# A nanobody interface on an N-acetyltransferase domain-containing protein

Target, an N-acetyltransferase domain-containing protein: MSEPLSIHHDLDGHQFETTVDGDRAYLSYMDLGKQTLDIYRTFVPNSLRGRGIAAALTKTALEYADRMGYTVIASCSYVERYMARTEGPAEQD

Starting nanobody: QVQLVESGGGLVQAGGSLRLSCTASGRFSSLGNMAWFRQAPGKEREFLATVSSDGGRTYYMDSVKGRFTISRDKGKNTVYLQMDSLKPEDTAVYYCTATDPEYSPRQYWGQGTQVTVSS

Backbone model:
Amino acid sequence: MSEPLSIHHDLDGHQFETTVDGDRAYLSYMDLGKQTLDIYRTFVPNSLRGRGIAAALTKTALEYADRMGYTVIASCSYVERYMARTEGPAEQD
Amino acid sequence: QVQLVESGGGLVQAGGSLRLSCTASGRFSSLGNMAWFRQAPGKEREFLATVSSDGGRTYYMDSVKGRFTISRDKGKNTVYLQMDSLKPEDTAVYYCTATDPEYSPRQYWGQGTQVTVSS
Repeated sequence: MSEPLSIHHDLDGHQFETTVDGDRAYLSYMDLGKQTLDIYRTFVPNSLRGRGIAAALTKTALEYADRMGYTVIASCSYVERYMARTEGPAEQD
Repeated sequence: QVQLVESGGGLVQAGGSLRLSCTASGRFSSLGNMAWFRQAPGKEREFLATVSSDGGRTYYMDSVKGRFTISRDKGKNTVYLQMDSLKPEDTAVYYCTATDPEYSPRQYWGQGTQVTVSS
């Protein structure tokens, strides 16, 4: 990659986001209360596809949720499949 | 800014039905998920149901599952909550919420509509 991936957590916007080559990718959630987050959208523009950005956003969001004690509901098909397919890359030990 | 306006609240007898509507207006590119919450006097705001932007995915809290149905018109930026088999404990102010993940990322809230269920 020509530039390191930097993911920012926009707490007020309920998003994890990164800008690469002037294009923005993000993962959005909704806070449902009772320590529950609904991750409902993962967006990577076509110009940025194939760089592992969706996986990085998802990993970052799930690590945050785990650290903060949130239960995650995946309304987004990408995140749903990510969670079902893996124990989570952050959970490997 | 996104503005959300709820309507359809009112007084209804236990066992009855109401349909709430919430319409988004203002400046946004496209809305993400929309959801309904409620808040009874002296209680915390409580999530009820959410629906995806294309209307194809829904999720409900157990307390309302089977009685409440969330839906939306993709082209009209309107979300609905059909409430059936209403109980006095459903009495609350009902709030619509939506996100705009693109133009102005944040979770927006309406002012609420009162639903009162009499026994």

The site on the target centred on strands carrying H14, Q15, Y26, M30, D31, L32, D38, Y40, R41 and I73, bordered by helical residues such as D12, G13 and E80 and by S75 in a loop. At the start, the binder's CDR3 reached across target G13, H14, Q15, Y26, Y40 and R41. CDR1 met M30, D38 and Y40, CDR2 lay toward I73, S75 and E80, and framework phenylalanines rested on L32.

Residues are numbered sequentially along each chain, without an antibody numbering scheme. All structures and binding effects described here were computed rather than measured. Each round made one mutation in the binder and compared it with the running best.

## The CDR2 flank and CDR1

In round 1, Y59→L in CDR2 pushed predicted binding essentially nowhere. The tyrosine had packed against target L32 and I73, whereas leucine reached only I73. A smaller hydrophobic side chain apparently sufficed here, but it offered no advantage, and Y59 stayed.

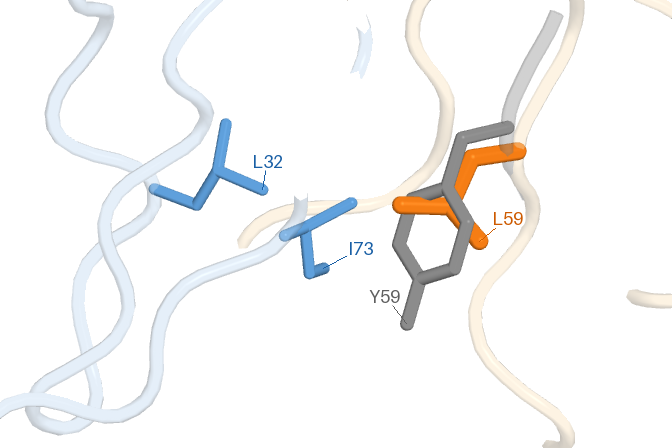
Y59→L beside target L32 and I73, with the old side chain in gray, the new one in orange and target residues in blue. Throughout, dashed lines are the polar contacts of just the one model drawn; a bond that most other predictions lack is treated as absent in the text.

For L31→Y in CDR1, tested in round 2, predicted binding was much higher. Leucine had made no steady contact, while tyrosine packed against target R41, whose flat, charged end is a common partner for aromatic rings. Binder N33 also gained packing on target M30, and binder P101 on target Y40, although binder Q107 lost its hydrogen bond to target H14. The mutation was carried forward.

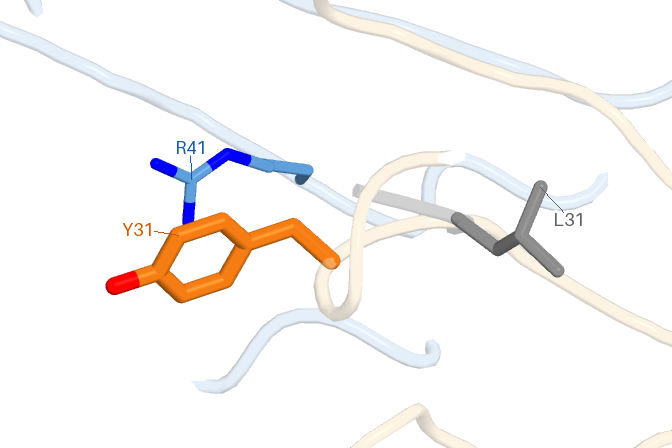
L31→Y near target R41, with the old binder laid onto the new pose.

The effect of N33→G, also in CDR1, on computed binding was positive in round 3. Asparagine had packed on target M30 and Y40 and hydrogen-bonded to D38; glycine hardly touched the target. Meanwhile, binder Q107 regained its bond to target H14 and packed on D31, while binder T97 drew away from target M30. Removing the side chain may have let CDR3 settle more favorably. G33 joined Y31 in the running best.

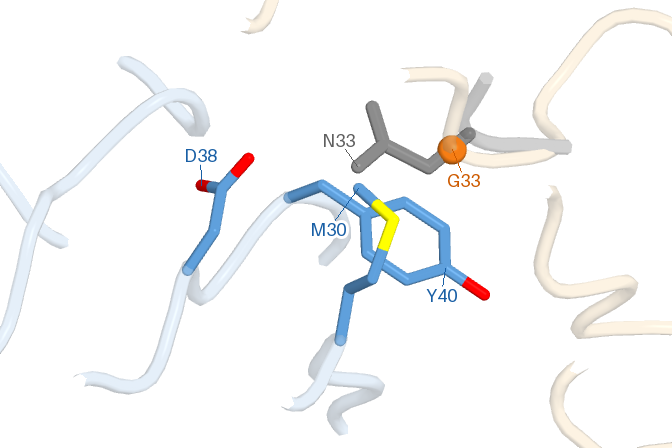
N33→G beside target M30, D38 and Y40.

## CDR3 against the strands

Round 4 introduced Q107→V in CDR3, and predicted binding was greatly weakened relative to the running best. Glutamine had packed on target H14 and D31, hydrogen-bonding to H14 and to the backbone of D31. Valine, short and nonpolar, only grazed H14. Binder T99 also lost its backbone hydrogen bond to target Y40, and binder P105 its packing on target Q15, suggesting that the glutamine helped seat the whole loop.

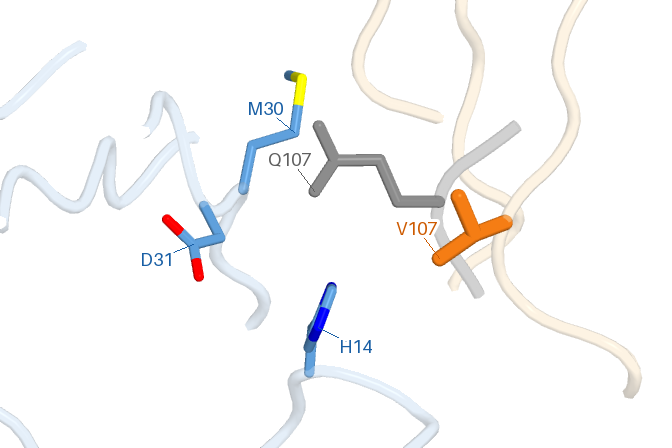
Q107→V beside target H14, M30 and D31.

Swapped into the running best in round 5, T99→F in CDR3 impaired modelled binding. Threonine had packed on target Y40 and made a backbone hydrogen bond with it. Phenylalanine spread over target H14, M30 and Y40, but that bond disappeared, as did the hold of binder Q107 on H14. The ring probably crowded a useful neighbor, so broader packing brought no net benefit.

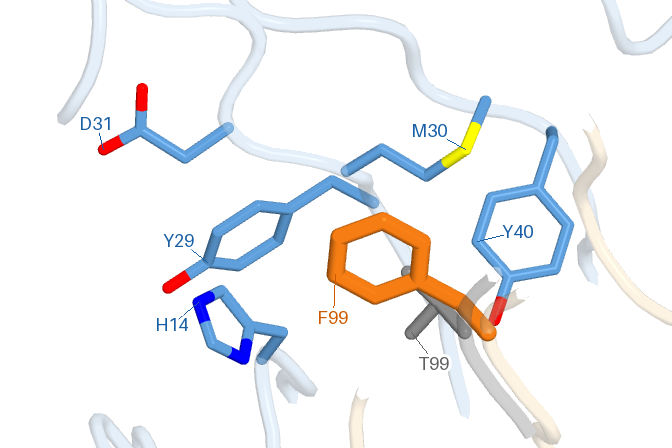
T99→F among target H14, Y29, M30, D31 and Y40.

In round 6, T97→A in CDR3 left predicted binding basically where it was. Both side chains merely brushed target M30, so there was probably little to lose by trimming the threonine. T97 was retained.

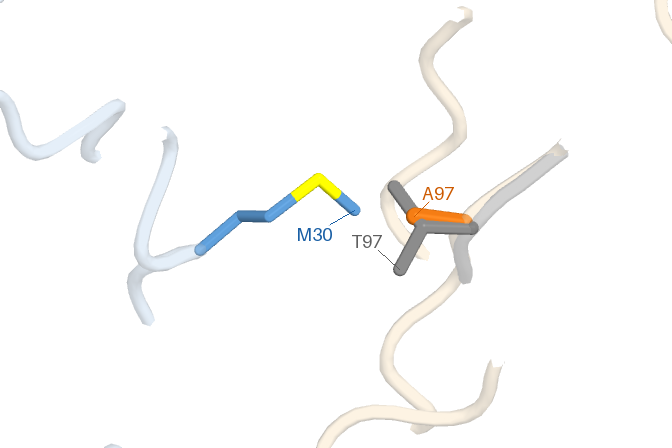
T97→A near target M30.

For Q107→R in round 7, expected binding was far lower. The variant could not be placed confidently on the target, so no new contacts could be compared with those of glutamine at target H14 and D31. Arginine can donate hydrogen bonds, but its length and charge may have been a poor match for this spot.

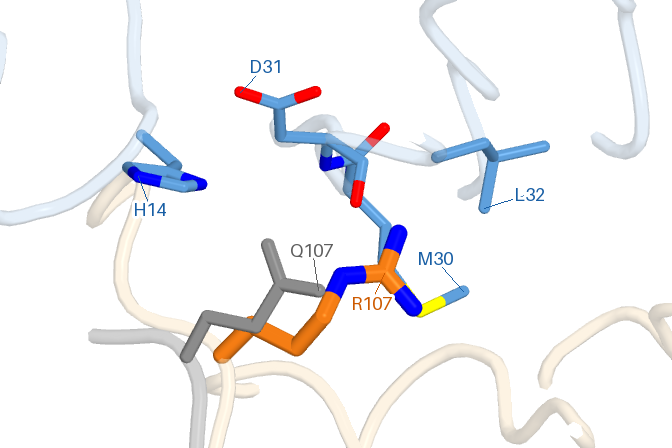
Q107→R near target H14, M30, D31 and L32, with the variant laid onto the earlier design's pose.

## Around target R41 and S75

The predicted effect of the reversion Y31→L in round 8 was strongly negative. Packing on target R41 dwindled to a faint touch, binder A35 left target M30, and binder T99 lost its backbone bond to target Y40. The tyrosine's advantage therefore persisted with G33 present.

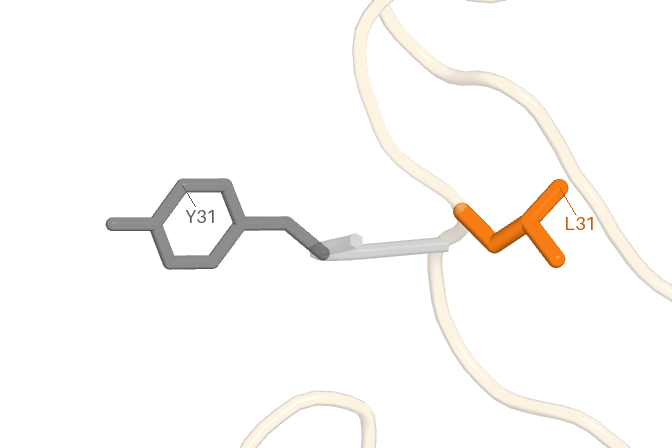
Y31→L, with the old binder laid onto the new pose and no target residue close enough to be drawn.

Round 9 brought P101→Q in CDR3, and binding was predicted to be much weaker than in the running best. Proline had nestled against target Y26, Y40 and R41 while its backbone hydrogen-bonded to Q15. With glutamine, no reliable binding arrangement emerged. A compact, rigid ring may both shape the loop and suit these tyrosines in a way that a flexible polar chain cannot.

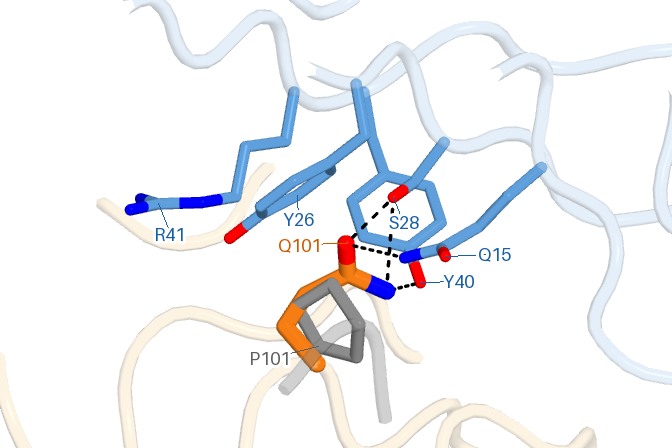
P101→Q among target Q15, Y26, S28, Y40 and R41.

Placed in the running best in round 10, P101→N severely impaired computed binding. Asparagine kept the backbone bond to target Q15 and the packing on Y26, but lost Y40 and R41. Neighboring binder E102 also stopped packing on target Y26. The backbone bond alone was evidently insufficient, which again pointed to the shape of proline.

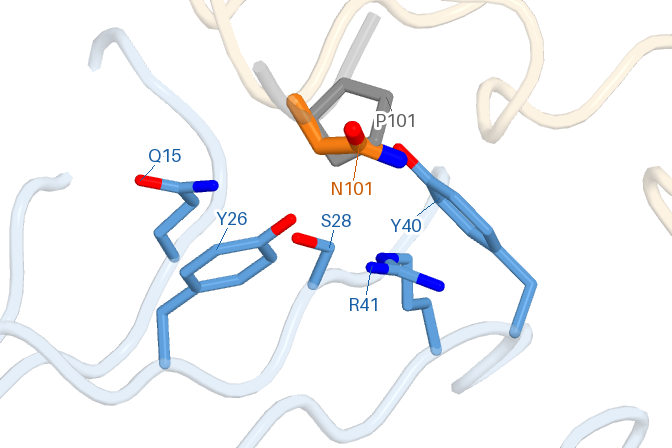
P101→N among target Q15, Y26, S28, Y40 and R41.

In round 11, S52→A in CDR2 moved predicted binding neither up nor down to any clear degree. Serine had scarcely reached target S75, whereas alanine packed on it, and binder R57 added packing on target E80. These peripheral contacts seemed to count for little, and S52 stayed.

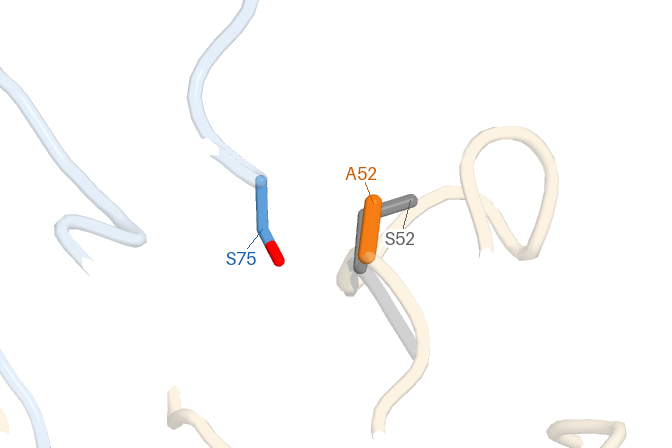
S52→A beside target S75.

For Y31→F in round 12, modelled binding was lower. Phenylalanine still packed on target R41, but binder T99 lost its backbone bond to target Y40, and binder Q107 its packing on target D31. The mutation removed only a hydroxyl, so that group appeared to matter, although no hydrogen bond from it to the target had been seen.

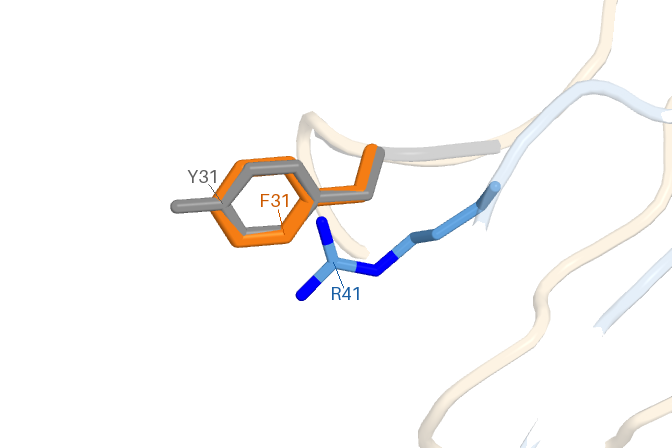
Y31→F beside target R41.

The effect of Y31→M in round 13 was predicted to be negative. Methionine also packed on target R41, and nothing changed elsewhere, so the contacts did not explain the drop. Across the variants, reaching R41 seemed to limit the loss: phenylalanine and methionine cost less than leucine, but neither matched tyrosine, which remained in place.

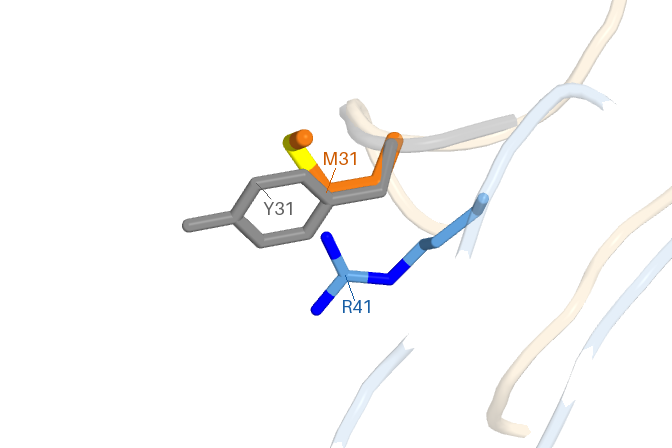
Y31→M beside target R41.

## CDR3 from target D12 to Y40

Round 14 made R106→E in CDR3, and computed binding fell far below that of the running best. Arginine had only skimmed target D12 and G13, and glutamate skimmed D12 alone. Charge acts at a distance, however, so an acid near D12 may have been repelled. Elsewhere, binder A35, R57 and T99 lost their respective packing on target M30, packing on S75 and backbone bond to Y40.

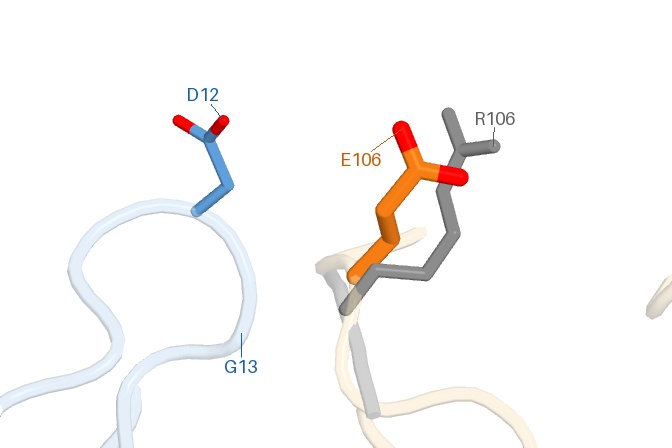
R106→E near target D12 and G13.

Swapped into the running best in round 15, T99→S boosted predicted binding. Serine kept the packing and backbone bond with target Y40, added a side-chain hydrogen bond to it, and packed on target M30, which binder A35 no longer did. Losing the methyl group may have let the hydroxyl orient better, consistent with the cost of bulky phenylalanine here. S99 was carried forward.

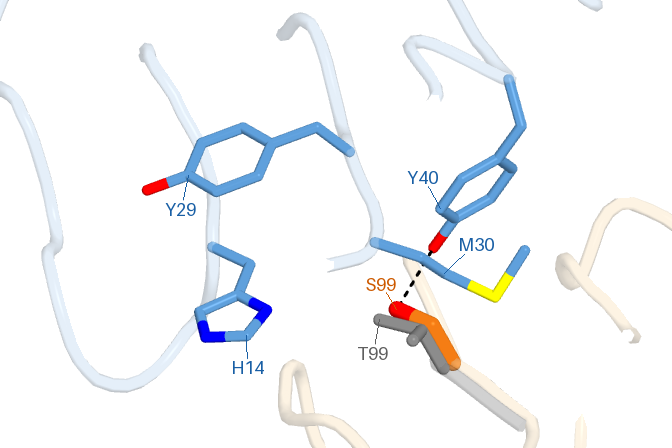
T99→S among target H14, Y29, M30 and Y40.

In round 16, Q107→R, now alongside S99, pushed predicted binding sharply downward. Glutamine had packed on target H14 and M30 and hydrogen-bonded to H14 and the D31 backbone. With arginine the binder shifted on the target, and the new side chain made only glancing contact with M30. Binder S99 lost its backbone bond to target Y40, and binder P105 left target G13. Together with the valine result, this suggested a need for glutamine's particular reach and neutral amide.

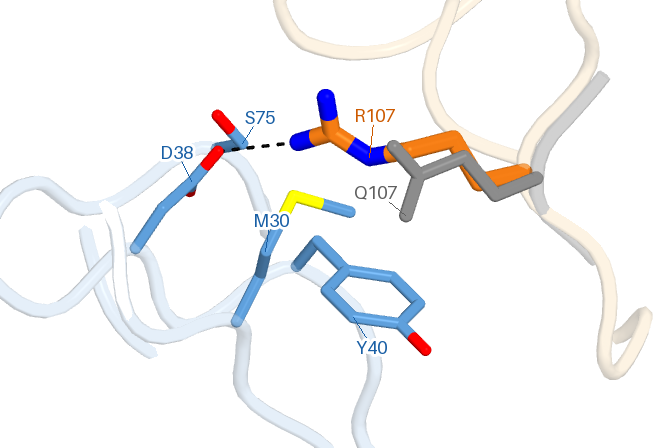
Q107→R with target M30, D38, Y40 and S75, the old binder laid onto the new pose.

For P105→L in CDR3, tested in round 17, expected binding was much lower. Proline had lain against target G13 and Q15, but the leucine variant gave no trustworthy model of the complex. Added bulk or a looser loop could have been responsible, and the result could not distinguish them.

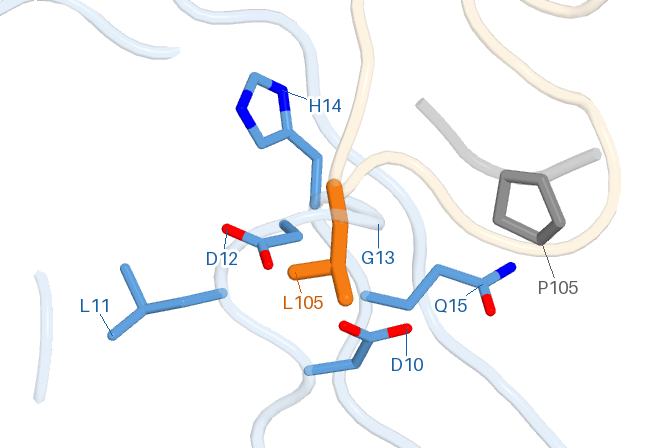
P105→L near target D12, G13, H14 and Q15, with the variant laid onto the earlier design's pose.

## What the target favors

The overall best came from round 15 and combined L31→Y, N33→G and T99→S. It was predicted to bind far better than the starting nanobody, with a confidently modelled interface.

Final nanobody: QVQLVESGGGLVQAGGSLRLSCTASGRFSSYGGMAWFRQAPGKEREFLATVSSDGGRTYYMDSVKGRFTISRDKGKNTVYLQMDSLKPEDTAVYYCTASDPEYSPRQYWGQGTQVTVSS

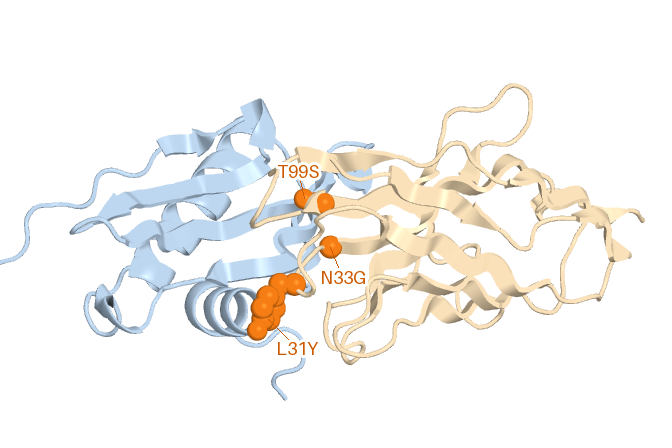
The whole final complex, with the target in pale blue, the binder in pale orange and the side chains that differ from the start as orange spheres.

The predictions favored a closely fitted CDR3, supported by binder Y31 against target R41. Within that loop, they favored a small hydroxyl-bearing residue at 99 for target Y40, proline at 101 against target Y26, Y40 and R41, and proline at 105 over target G13 and Q15. Position 107 called for glutamine, linking target H14 with the D31 backbone. At binder position 33, glycine was preferred to asparagine despite making fewer contacts.

Binder positions 52, 59 and 97 tolerated the smaller residues tried. Other contacts in the final model were not tested by mutation: binder F37 and F47 on target L32, binder T50 with target D38, binder R57 with target E80, and binder E102 with target Y26.

The predictions argued against a bulky ring at binder position 99, an acid at 106 near target D12, and every replacement tried for Y31, P101, P105 or Q107. Above all, they favored side chains that preserved the seating of CDR3 on the target's strands over those that simply touched more surface.